# Swaps in a minibinder against a TipAS domain protein

The target is a TipAS antibiotic-recognition domain-containing protein from Pseudonocardiaceae.

Target sequence: MQPDTPSSIHRLDPDEAVQDATALVGHLDPDSTERLDGSQHPTPARLGHDWNRISATIADFCAARVPVDDARVQEVIHDHYRWICHFWTPDRDSYVRLANLYVNQPKFRKRIERKKPAGTATYLKDAMLAYASTHLH

Starting binder: EEEEEEEEEEEEEEEEEESELEELMYKLFKSIFPEKPEELMKLVKKMKPDEDVYDFLIDIVLILHYMFPPDEAFRILARILKQ

All structures here are predicted, and every outcome is calculated from the modelled interface rather than measured.

## Around the target's F87 and W88

The first mutant, F68L, is favored by the calculation over the starting binder. Position 68 lies in the loop after binder helix 3, where both phenylalanine and leucine rest against target W88. The binder shifts, its E17 forming a salt bridge with target R114 and its R79 reaching target H41 and the H86 backbone, so the benefit may come from this resettling. The mutant becomes the template, the best design so far, on which further swaps are made.

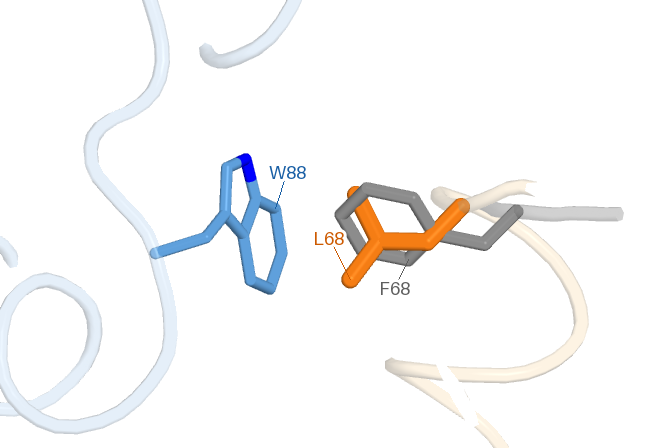
F68L beside target W88, with the old side chain in gray, the new one in orange and the target in blue. In every panel, a dashed line is a polar contact in that particular model; the text follows the consensus of the predictions, so the two can differ.

L64P is strongly disfavored. In the template, L64 sits within helix 3 and leans on target W88, while the mutant cannot be placed reliably on the target. Proline lacks the backbone hydrogen that a helix needs for bonding, so it probably distorts this main contact helix.

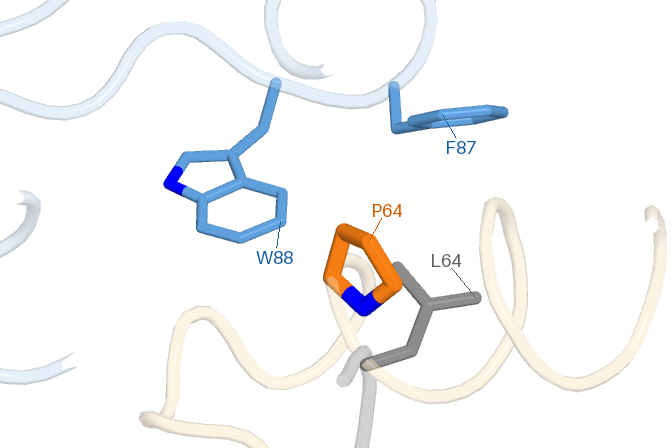
L64P laid onto the earlier design's pose, near target F87 and W88.

Swapping I60V and R79H together is disfavored. On helix 3, the shorter valine still meets target W83 and F87. On helix 4, histidine keeps the arginine's hydrogen bond to target H41 but loses the one to the H86 backbone, and the binder moves. Looser packing or the lost bond could be responsible, but this mutant cannot separate them.

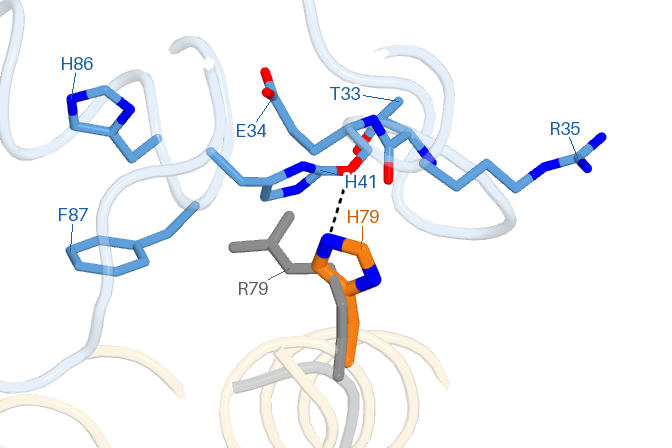
R79H with target T33, E34, R35, H41, H86 and F87.

## Binder helix 1 and the edges of the interface

The calculation is indifferent to E13F with L21F, so the template stays. Both positions lie on helix 1. Residue 13 goes from grazing target K115 to grazing R114, and residue 21 gives up a faint contact with target R111. The pose changes and binder E17 loses its salt bridge, but neither new ring finds a real partner.

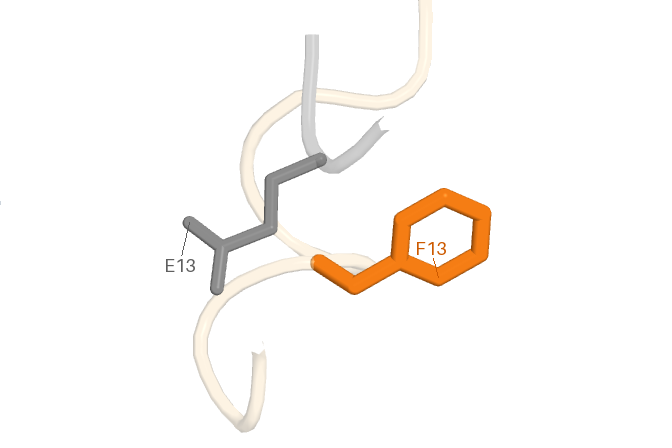
E13F, with the old binder laid onto the new pose and no target residue near enough to draw.

R79M is neither favored nor disfavored and is not kept. The arginine's hydrogen bonds to target H41 and the H86 backbone give way, in a shifted pose, to methionine lying against target V25. Either those bonds matter little or the new nonpolar contact makes up for them.

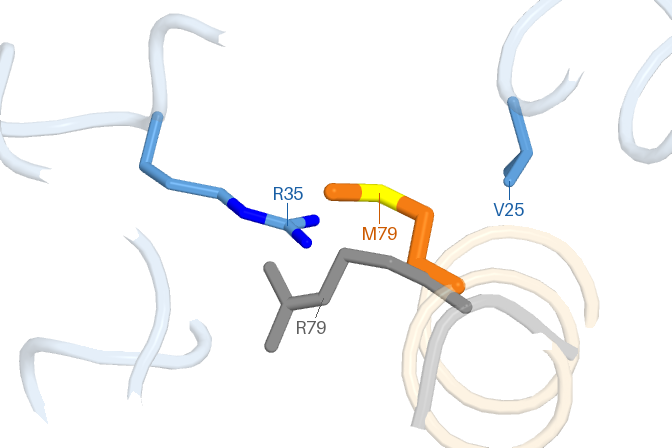
R79M near target V25 and R35, with the old binder laid onto the new pose.

The calculation disfavors M67E. At the end of helix 3, methionine nestles among target W88, S94, R97, L98 and L101. Glutamate retains W88 and L98 and forms a salt bridge with R97, but lets go of S94 and L101. The ion pair apparently fails to repay the cost of putting a charge in a largely nonpolar site.

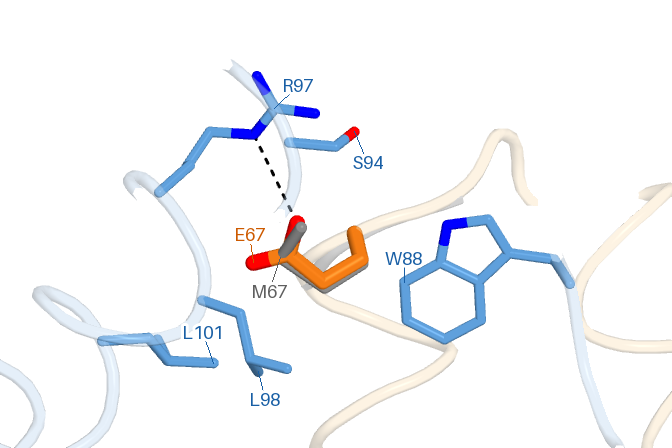
M67E among target W88, S94, R97, L98 and L101.

E10R makes no appreciable difference and is set aside. This binder loop position has no lasting contact with the target as either residue, which probably explains why reversing its charge goes unnoticed.

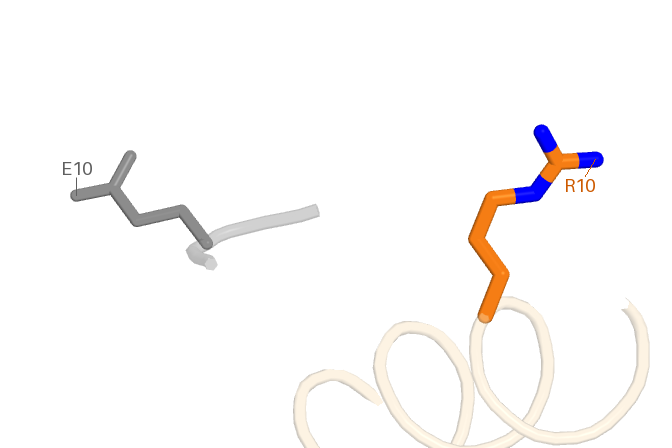
E10R, with the old binder laid onto the new pose and no target residue within drawing range.

## From the target's P44 to its R111

Combining M47W with F56Y gives a disfavored mutant. On helix 2, tryptophan keeps the methionine's contact with target P44 and adds T43. On helix 3, F56 fits among target P44, L47, G48, W83 and F87, whereas tyrosine reaches only G48. The binder shifts, and its V53 leaves target P44 and A45. The added hydroxyl may suit this nonpolar pocket poorly, though the bulky tryptophan could also displace the binder.

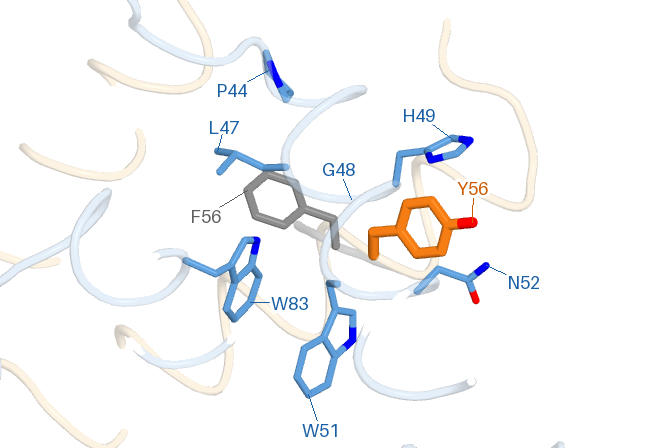
F56Y with target P44, L47, G48, H49, W51, N52 and W83.

L24S comes out level with the template, which is retained. This helix 1 leucine only brushes target R111, and serine has no persistent partner. Some contacts elsewhere lapse without evident cost, including the bridge from binder E17 to target R114, which therefore looks dispensable.

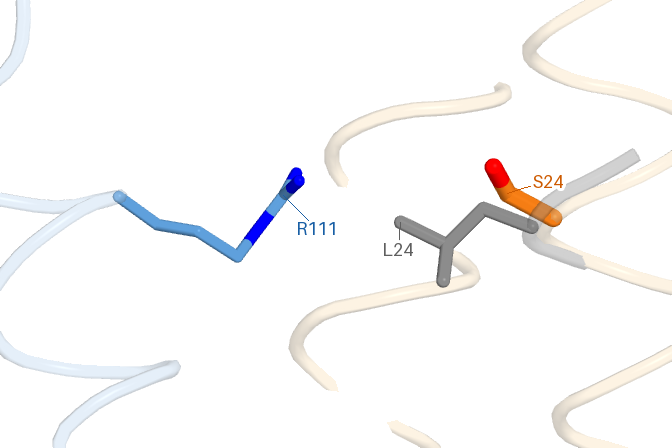
L24S near target R111.

Paired with I63V, F56Y is disfavored by the calculation. This time tyrosine keeps the phenylalanine's neighbors and adds target W51. Further along helix 3, valine holds target W88, L98 and F108 but loses the isoleucine's reach to W83, I84 and Y102, and the pose moves. Both mutants containing Y56 fare worse, which casts suspicion on tyrosine, although neither tests it alone.

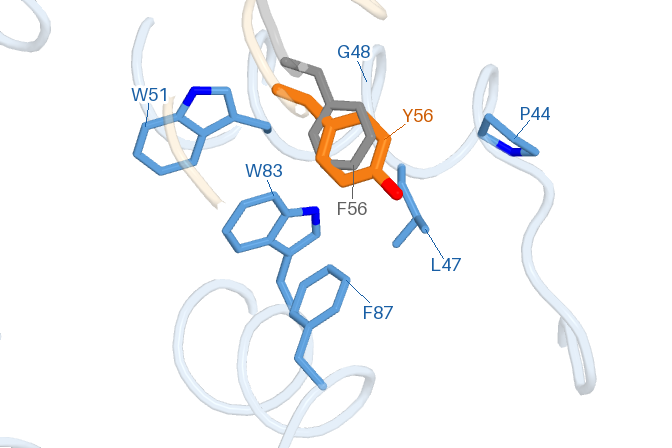
F56Y with target P44, L47, G48, W51, W83 and F87.

The calculation favors L62D with Y66A, and this mutant becomes the template, with F68L still in place. Both swaps are on helix 3. Where leucine touches only target F108, aspartate keeps that contact and forms salt bridges with target K107 and R111. Alanine stays against target L101 but gives up the tyrosine's contact with F108 and its hydrogen bond to Q105. The binder shifts, and its D55 releases target R111. Matching an acid to this basic patch is a plausible source of the gain, though this mutant alone cannot assign the credit.

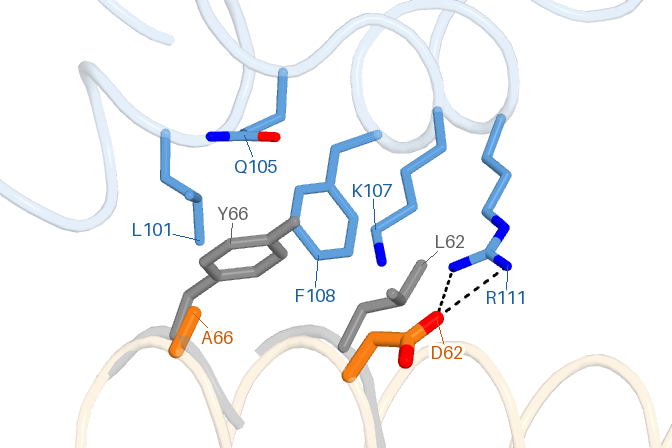
L62D and Y66A with target L101, Q105, K107, F108 and R111.

## The two ends of the binder

E14H with Q83N is neither favored nor disfavored against the new template, and neither swap is kept. Position 14 on helix 1 stays clear of the target. At the binder's C-terminus, asparagine lies against target H41 and P42 as glutamine does, adding a hydrogen bond to the P42 backbone that brings no evident benefit.

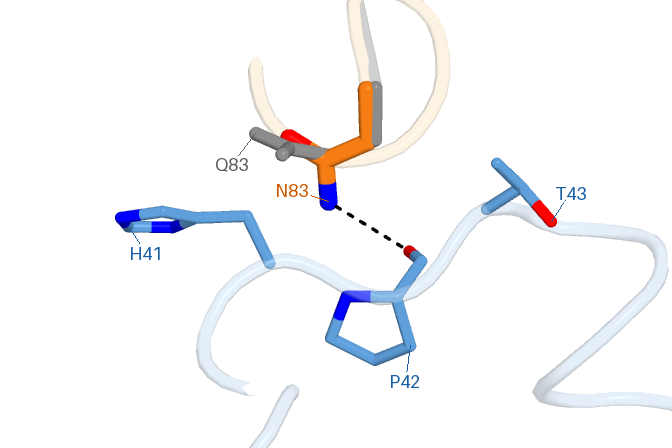
Q83N beside target H41, P42 and T43.

With E12D, the result is essentially unchanged, and the template stands. The swap shortens a helix 1 side chain while preserving its charge, and neither version engages the target consistently.

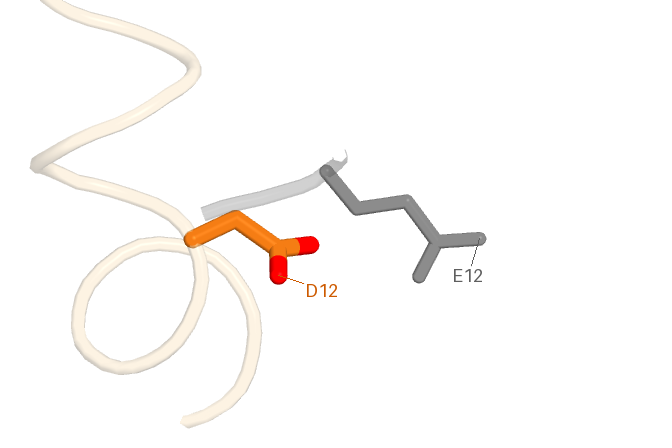
E12D, with the old binder laid onto the new pose and no target residue close enough to show.

The single swap I80A is heavily disfavored. From helix 4, isoleucine spans target L47 and F87, while alanine reaches only F87. Binder I63 picks up target W88 and L98, but this does not rescue the mutant. Trimming the side chain likely leaves a gap in the hydrophobic interface.

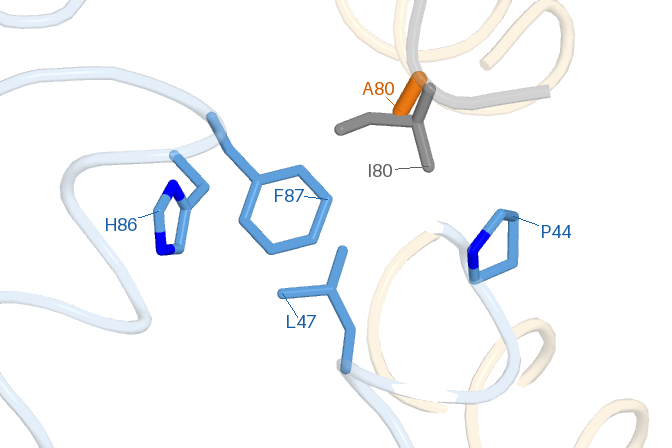
I80A with target P44, L47, H86 and F87.

## Near the target's F108 and P42

The calculation shows no preference for I63T with Q83N, so the pair is dropped. In this template, binder I63 touches only target F108, and threonine skims L98 and F108. Binder N83 again hydrogen-bonds to the backbone of target P42. Position 63 has fewer partners in this pose than in the earlier one, which may be why a smaller, polar residue is tolerated.

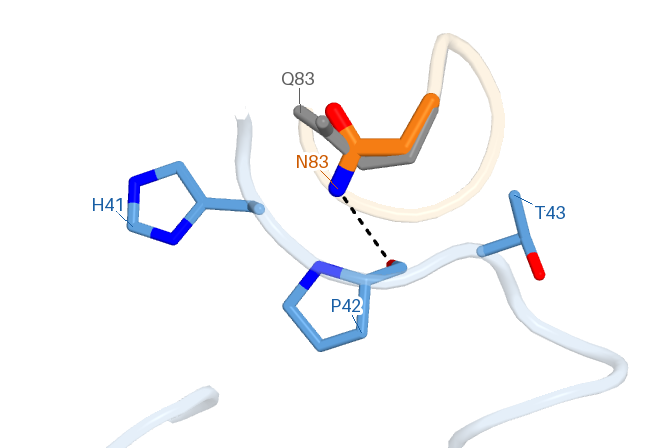
Q83N, from the mutant also carrying I63T, with target H41, P42 and T43.

D62S with Q83N is disfavored by a wide margin. Serine remains beside target F108 but loses the aspartate's salt bridges to K107 and R111, and binder N83 now only grazes the target from H41 to P44. Binder D55 regains its bridge to target R111 without making up the loss. Since Q83N appears harmless in its other pairings, the missing charge is the likelier cause, although the swaps may act together.

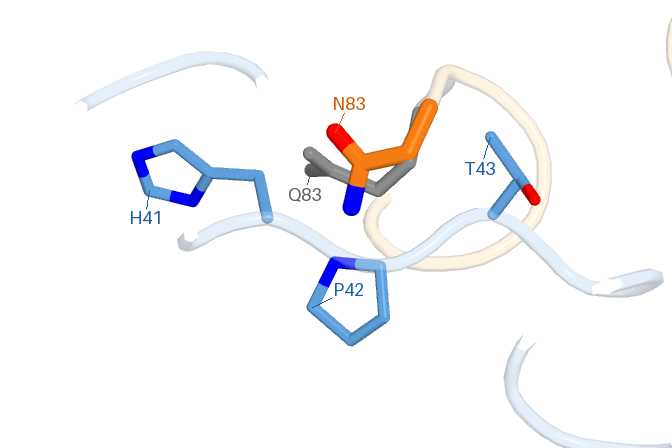
Q83N, from the mutant also carrying D62S, with target H41, P42 and T43.

D62L, which restores the starting residue, is disfavored by the calculation. Leucine keeps the contact with target F108 but cannot pair with K107 or R111. In the shifted pose, binder D55 and I58 engage target R111, while binder A66 leaves target L101. This swap isolates position 62: with A66 present, aspartate is preferred to leucine, probably for its salt bridges.

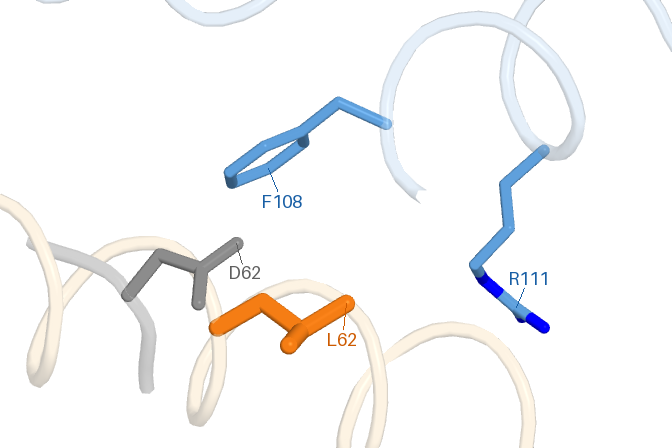
D62L near target F108 and R111, with the old binder laid onto the new pose.

## The whole interface

The best design carries F68L, L62D and Y66A. It is favored over the starting binder, and its interface is predicted with confidence.

Final binder: EEEEEEEEEEEEEEEEEESELEELMYKLFKSIFPEKPEELMKLVKKMKPDEDVYDFLIDIVDILHAMLPPDEAFRILARILKQ

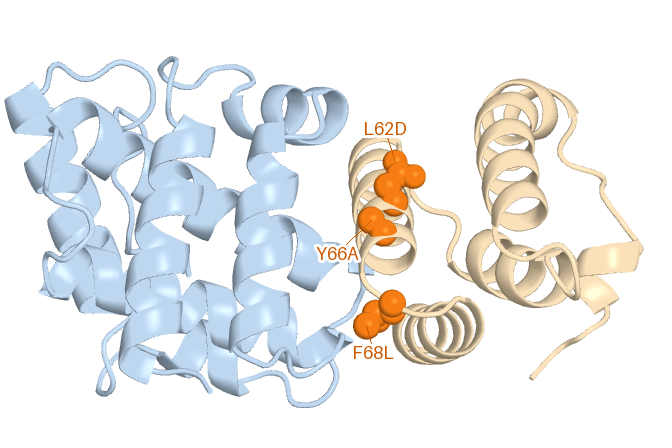
The final complex, with the target in pale blue, the binder in pale orange and the side chains changed by F68L, L62D and Y66A as orange spheres.

The predictions favor a binder that presents a nonpolar face from helices 3 and 4, with acidic residues alongside. Binder F56, I60, I76 and I80 cover the region around target F87, while binder L64, M67 and L68 gather around target W88. Single swaps support a substantial hydrophobic side chain at 80, methionine over glutamate at 67, and leucine over phenylalanine at 68. Keeping F56 and I60 also looks prudent, though that evidence comes from paired swaps.

At the target's K107 and R111, the predictions favor aspartate at binder position 62, with binder D59 also pairing with R111. Alanine is accommodated at 66, but its own contribution is unresolved. The changes to avoid are proline within helix 3, alanine at 80, an acid at 67 and loss of the charge at 62. The swaps tried on helix 1 and at position 10 offer no predicted gain, and an extra hydrogen bond or salt bridge does not by itself make a design favored.